Client: The target is an N-acetyltransferase from a Rhodospirillaceae bacterium: MDDTTIRVINDDTVVIANDNTTIGYATFEKASGTLSYIFVNPAFRRRGYGARLLAASEKEAKKPLKPAEPISPLGRKFFSIIAKV

The starting nanobody, numbered sequentially along its chain, is: QVQLQESGGGLVQAGGSLRLSCAASEHDSSTFYMGWFRQAPGKEREFVAAIDTRVSLPYYADSVKGRFTISRDNAKRTQYLQMSSLKPEDTAVYYCAALASLNLSRSPGDWDYWGQGTQVTVSS

The predicted pose of the binder on its target:
Amino acid sequence: MDDTTIRVINDDTVVIANDNTTIGYATFEKASGTLSYIFVNPAFRRRGYGARLLAASEKEAKKPLKPAEPISPLGRKFFSIIAKV
Amino acid sequence: QVQLQESGGGLVQAGGSLRLSCAASEHDSSTFYMGWFRQAPGKEREFVAAIDTRVSLPYYADSVKGRFTISRDNAKRTQYLQMSSLKPEDTAVYYCAALASLNLSRSPGDWDYWGQGTQVTVSS
Repeated sequence: MDDTTIRVINDDTVVIANDNTTIGYATFEKASGTLSYIFVNPAFRRRGYGARLLAASEKEAKKPLKPAEPISPLGRKFFSIIAKV
Repeated sequence: QVQLQESGGGLVQAGGSLRLSCAASEHDSSTFYMGWFRQAPGKEREFVAAIDTRVSLPYYADSVKGRFTISRDNAKRTQYLQMSSLKPEDTAVYYCAALASLNLSRSPGDWDYWGQGTQVTVSS
């Protein structure tokens, strides 16, 4: 938990990992302002990592992000809980 | 079933460099990590490096950080271990491995597929 890092890869991907494993990642399209995909390892869900991935993606994109279509059932639940857009 | 084949081992002087390759016969969509282990004579097989196949995020043993770089060419189903600043302590048989788990493990007993190994010998 305290050893997590956030990295940006290829200007379109944000990854959260600890020293031992990948926790989750998100991909986004800066031009369109969309979050294309988000994944959190099931073992790490409901601990705020999804919100951290979105926030880091929006920081890198320098704008709010909305879900791309089609959105997964987990993505719909994620956005309904934390995102107001 | 995934079959792994290492190549690129050999004899190298201390301080030198060597690049290992590992080709997979087929990509299993449930293989979330590819990695390298090594085994020196009289020692247990130990973790060297791994790469998350989905985001190409590398993980390293402390003993190789800054000297070794793992990378992957997804189109060729091939991963690479670039070894630099080699030391006699790096002498070992290097094994390519694949892990069908979302949680990376550094224990060799948790890994699902293994190559045959390639010898790396570092002379002083």

Consultant: All structures and outcomes here are computed predictions, not laboratory measurements.

Client: The first round tries Asn103Thr in the binder's CDR3, where the asparagine hydrogen-bonds to target Asn41. Any predicted binding penalty?

Consultant: None; the prediction is a bonus, so this becomes the reference, the design to beat. Threonine keeps that bond and adds packing against target Thr21, which probably outweighs the loss of binder Leu102's backbone bond to Thr21.

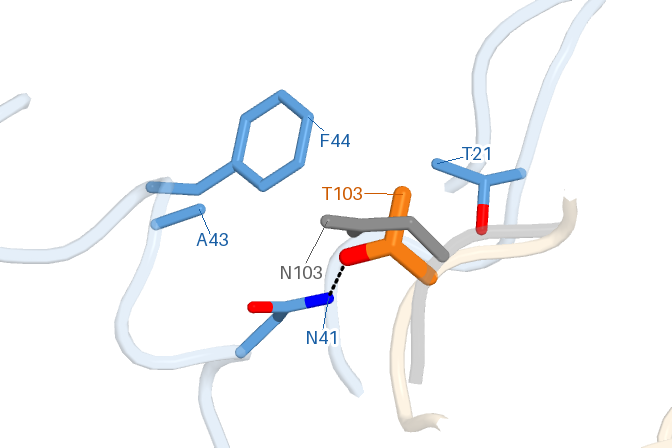
Asn103Thr beside target Thr21 and Asn41, with the old side chain gray, the new one orange and target residues blue. These views use one predicted model apiece and draw its polar contacts as dashes; the text counts only contacts that most of the models share.

Client: Binder Leu102, next door, rests on target Phe39 and Pro42 and bonds to Asn41 through its backbone. Is Leu102Met bad news for predicted binding?

Consultant: Yes, it's bad news, and leucine stays. Methionine makes the same contacts, so they don't explain the drop.

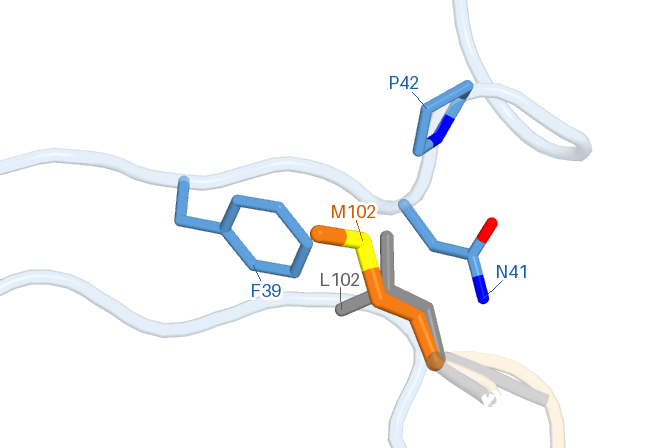
Leu102Met with target Phe39, Asn41 and Pro42.

Client: Asp52Gln+Leu102Tyr changes that leucine and a CDR2 aspartate that hydrogen-bonds to target Thr22. Is my colleague right to expect poorer binding?

Consultant: No, predicted binding is comparable, and the reference stands. Gln52 merely touches Thr22, and binder Tyr33 loses a bond to it. Meanwhile Tyr102 adds packing on target Asn41, and binder Arg106 on target Asn20. Gains and losses may cancel.

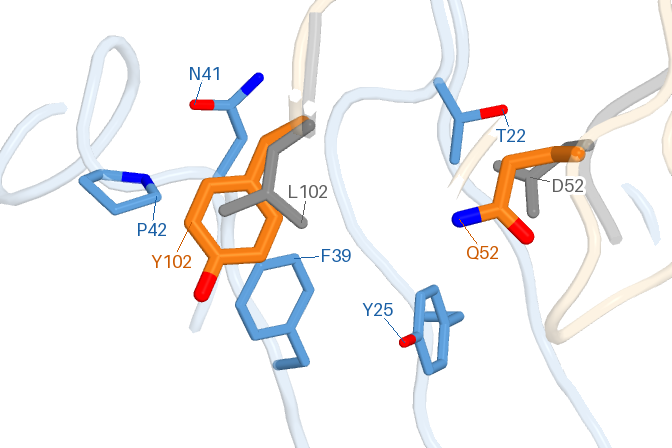
Asp52Gln+Leu102Tyr with target Thr22, Tyr25, Phe39, Asn41 and Pro42.

Client: Binder Thr103 touches target Thr21 and bonds to Asn41. Any modelled penalty from Thr103Leu?

Consultant: Yes, a penalty, so threonine remains. Leucine gives up both contacts and lies against target Ala43 and Phe44 instead. Asparagine and threonine can both bond to Asn41, which suggests that a small polar group matters here.

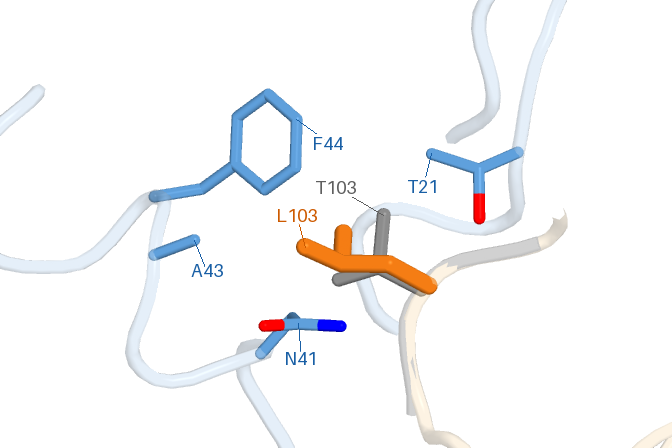
Thr103Leu with target Thr21, Asn41, Ala43 and Phe44.

Client: Tyr33, in the binder's CDR1, hydrogen-bonds to target Thr21 and Thr22, including the latter's backbone. Is Tyr33Arg bad news in the predictions?

Consultant: Yes, very bad news, and it is dropped. No reliable binding arrangement emerges. Arginine can donate hydrogen bonds, but a flexible, charged chain is presumably a poor stand-in for a hydroxyl held on a rigid ring.

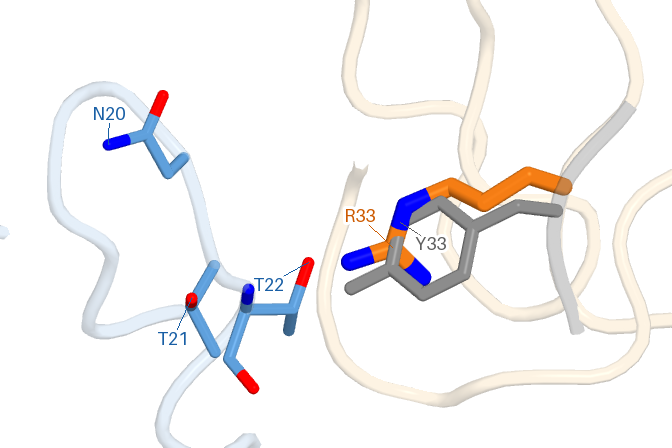
Tyr33Arg near target Asn20, Thr21 and Thr22.

Client: My colleague expects Leu102Gln to weaken binding, given the leucine's packing on target Phe39 and Pro42. Is that so?

Consultant: No, computed binding is similar, and we keep the reference. Glutamine loses Pro42 but retains Phe39 and the backbone bond to Asn41, so a hydrophobic side chain seems optional.

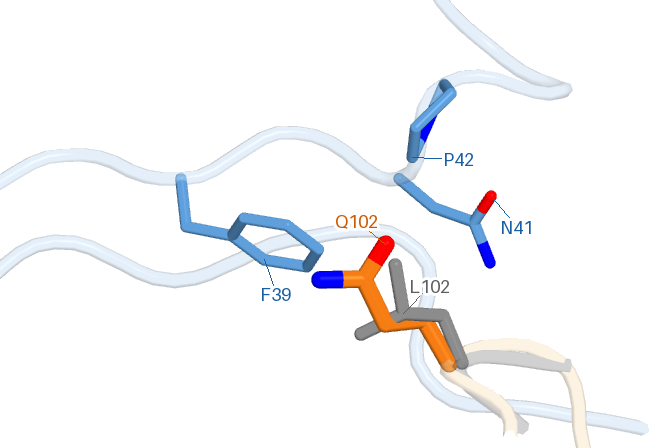
Leu102Gln with target Phe39, Asn41 and Pro42.

Client: Binder Tyr59, in CDR2, lies along target Asp19, Asn20 and Thr21, bonding to Thr22 and the backbones of Thr21 and Thr22. Arg106, in CDR3, bonds to the backbones of Asp19 and Asn20. Any penalty from Tyr59Ile+Arg106Asn?

Consultant: Yes, a large predicted penalty, so neither is kept. The complex cannot be modelled with confidence. Both replacements shorten side chains that hold the same target loop, but this round cannot divide the blame.

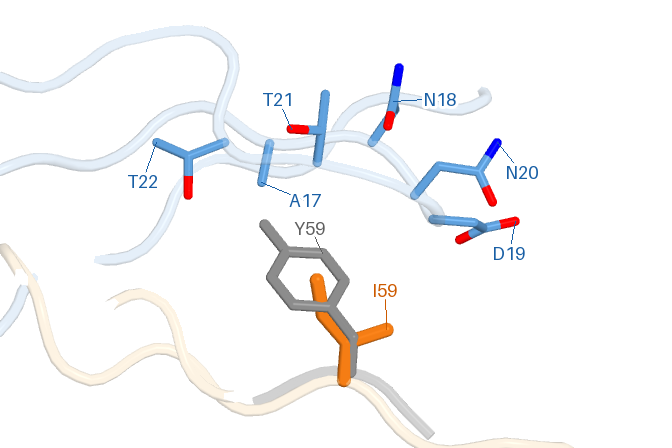
Tyr59Ile, one of the two replacements, beside the target stretch from Ala17 to Thr22.

Client: Is Tyr59Ser alone, exchanging that loop-covering ring for a small hydroxyl side chain, bad news?

Consultant: Yes, predicted binding falls sharply, and tyrosine stays. Serine only grazes target Asp19 and Asn20. Binder Tyr33 also loses a bond to Thr22, though Arg106 gains one to Asn20. Serine is probably too short to cover the loop.

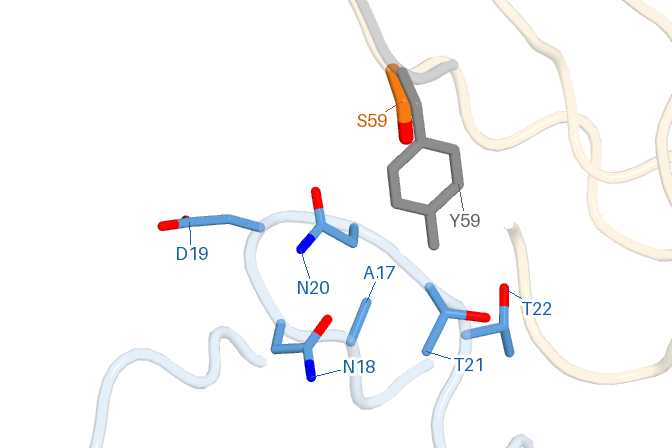
Tyr59Ser with target Asp19, Asn20, Thr21 and Thr22.

Client: Tyr33Ile+Tyr59Arg replaces both binder tyrosines that bond to target Thr21 and Thr22. Does it bind more poorly, as my colleague thinks?

Consultant: The prediction agrees with your colleague by a wide margin, and the pair is discarded. There is no dependable model of the complex. Losing both rings plausibly dismantles the grip on those threonines, though the individual costs are unknown.

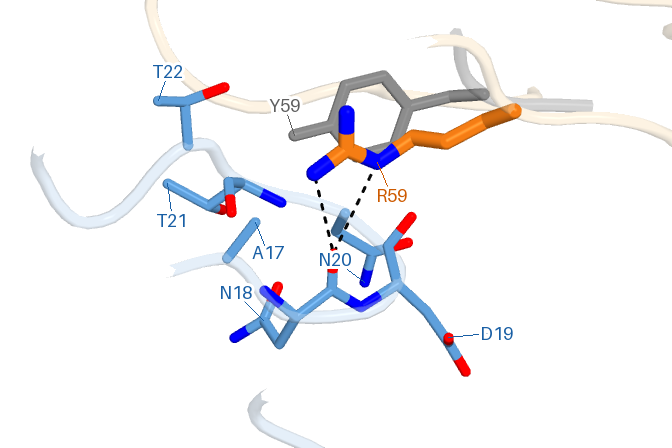
Tyr59Arg, one half of the pair, near target Asp19, Asn20, Thr21 and Thr22.

Client: Binder Arg106 reaches the backbone of target Asp19 and Asn20. Any computed penalty from Arg106Leu?

Consultant: Yes, a penalty, so arginine is retained. Leucine makes no lasting contact with the target, probably because it lacks both the reach and the donors needed for backbone carbonyls.

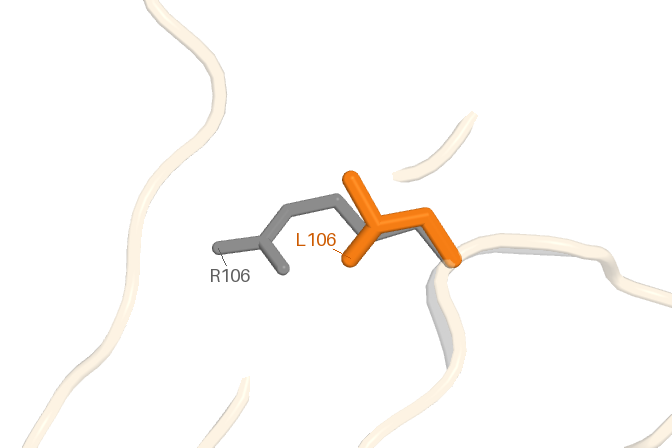
Arg106Leu, with the old binder overlaid on the new pose and no target residue near enough to draw.

Client: Tyr59His puts a different ring where tyrosine lies along the target's Asp19 to Thr22 loop. Is that bad news?

Consultant: Yes, very bad news for predicted binding, and it goes no further. The nanobody finds no convincing placement. Histidine's smaller, more polar ring may not supply enough packing surface.

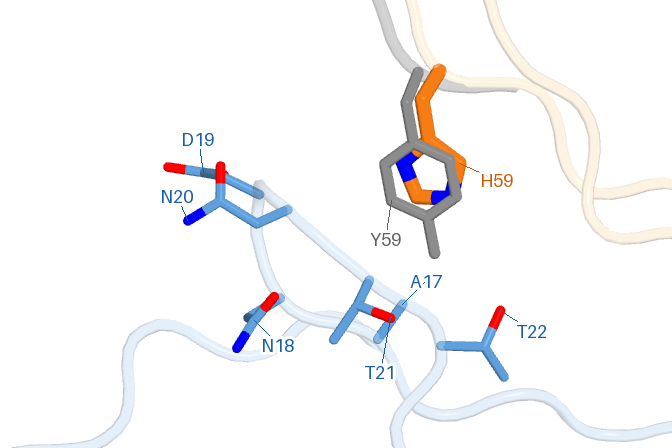
Tyr59His beside target residues Ala17 to Thr22.

Client: Binder Tyr33 bonds to target Thr21 and Thr22, and binder Asp52 to Thr22. My colleague suspects Tyr33Met+Asp52Asn binds more poorly. Does it?

Consultant: Yes, far more poorly in the prediction, with no trustworthy pose, so the reference holds. The earlier tolerance of Gln52 makes the lost tyrosine my main suspect, but neither replacement is isolated.

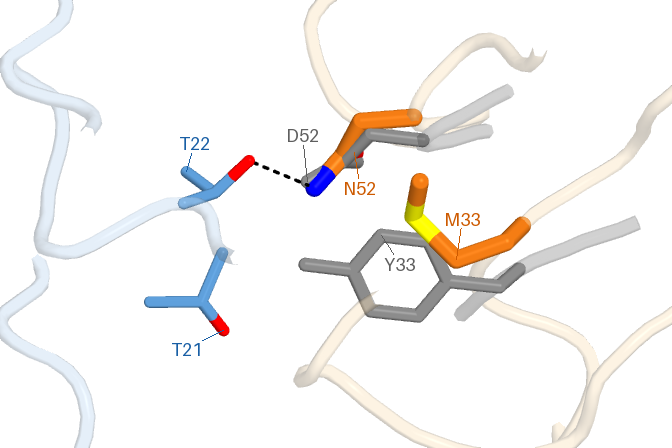
Tyr33Met+Asp52Asn with target Thr21 and Thr22.

Client: Leu57, in the binder's CDR2, touches target Arg7, while Leu102 sits on Phe39 and Pro42. Any expected penalty from Leu57Phe+Leu102Ile?

Consultant: None, and no bonus either, so neither is adopted. Phe57 extends its contacts to target Val15 and Ala17. Ile102 keeps its packing and touches Asn41, but loses the backbone bond to it. One effect may offset the other.

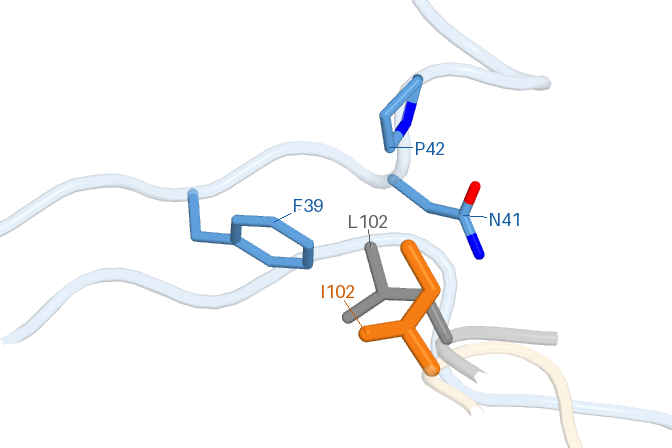
Leu102Ile, from this pair, with target Phe39, Asn41 and Pro42.

Client: Tyr59Phe+Leu102Met removes the hydroxyl from the binder's ring on the Asp19 to Thr22 loop and changes the leucine on target Phe39 and Pro42. Is that bad news?

Consultant: No, neither good nor bad for predicted binding, and the reference is unchanged. Phe59 loses the hydrogen bonds but still packs along Asp19, Asn20 and Thr21, while Met102 keeps leucine's contacts. Since serine and histidine fare so poorly, the six-membered ring appears to matter more than the hydroxyl. The contacts don't reveal why methionine's earlier cost disappears.

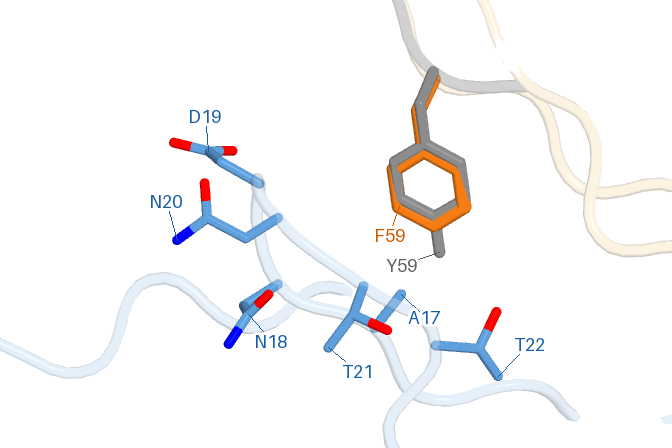
Tyr59Phe, from this pair, along target Asp19, Asn20, Thr21 and Thr22.

Client: Leu104, in the binder's CDR3, touches target Thr21 and bonds to it through its backbone. Is my colleague right that Leu104Asn binds more poorly?

Consultant: No, it is predicted to bind more strongly and becomes the reference, with Thr103 carried along. Asparagine keeps both Thr21 contacts and adds a bond to the backbone of target Asn20, while binder Arg106 gains a bond to Asn20. An amide probably suits this polar loop better than leucine.

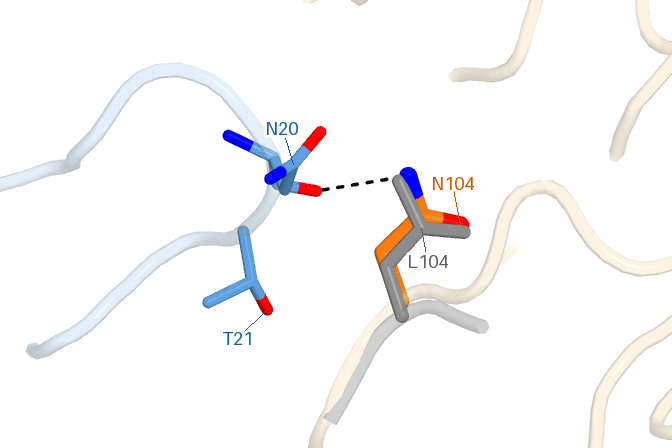
Leu104Asn with target Asn20 and Thr21.

Client: Binder Leu57 touches target Arg7, and Ala100, in CDR3, has no consistent target contact. Any modelled penalty from Leu57Tyr+Ala100Arg?

Consultant: None; it's a bonus, and both enter the reference. Tyr57 spreads over target Arg7, Val15 and Ala17, and binder Tyr59 now touches Ala17 too. Arg100 makes no persistent contact. Broader packing is a plausible cause, but Phe57 reached the same residues without a net gain in its pairing, so tyrosine cannot take sole credit.

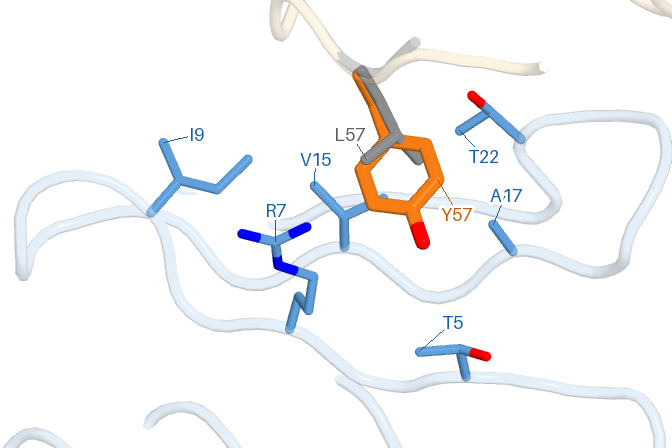
Leu57Tyr, from this pair, with target Arg7, Val15 and Ala17.

Client: Which design is best overall?

Consultant: The one carrying Leu57Tyr+Ala100Arg+Asn103Thr+Leu104Asn. It has a confidently modelled interface and is predicted to bind far better than the starting nanobody: QVQLQESGGGLVQAGGSLRLSCAASEHDSSTFYMGWFRQAPGKEREFVAAIDTRVSYPYYADSVKGRFTISRDNAKRTQYLQMSSLKPEDTAVYYCAALRSLTNSRSPGDWDYWGQGTQVTVSS

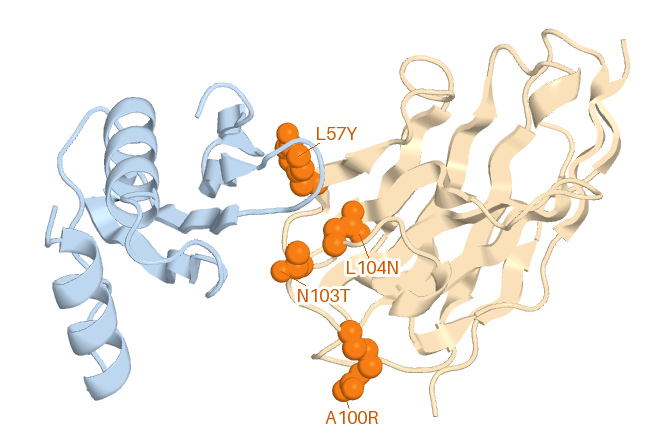
The whole final complex, with the target pale blue, the binder pale orange and side chains that differ from the start as orange spheres.

Client: What does this target want from a binder?

Consultant: Above all, the predictions favor a close hold on its Asp19 to Thr22 loop. That means tyrosine at binder position 33 to bond with the threonines, and tyrosine or possibly phenylalanine at 59 to lie along the loop. They also favor polar partners in CDR3: threonine at 103 for target Thr21 and Asn41, asparagine at 104 for Asn20, and arginine at 106 for Asp19 and Asn20.

On the target's strands, binder Arg54 and Val55 pack against Tyr25 and its neighbors, though neither is varied, and Tyr57 with Arg100 is favored as a pair. Binder position 102 tolerates several side chains, with none shown to beat leucine, and 52 seems to accept glutamine, at least alongside Tyr102.

The predictions argue against giving up Tyr33, using histidine or a nonaromatic residue at 59, introducing Met102 alone, or putting leucine at 103, 104 or 106, where side-chain hydrogen bonds appear to serve better.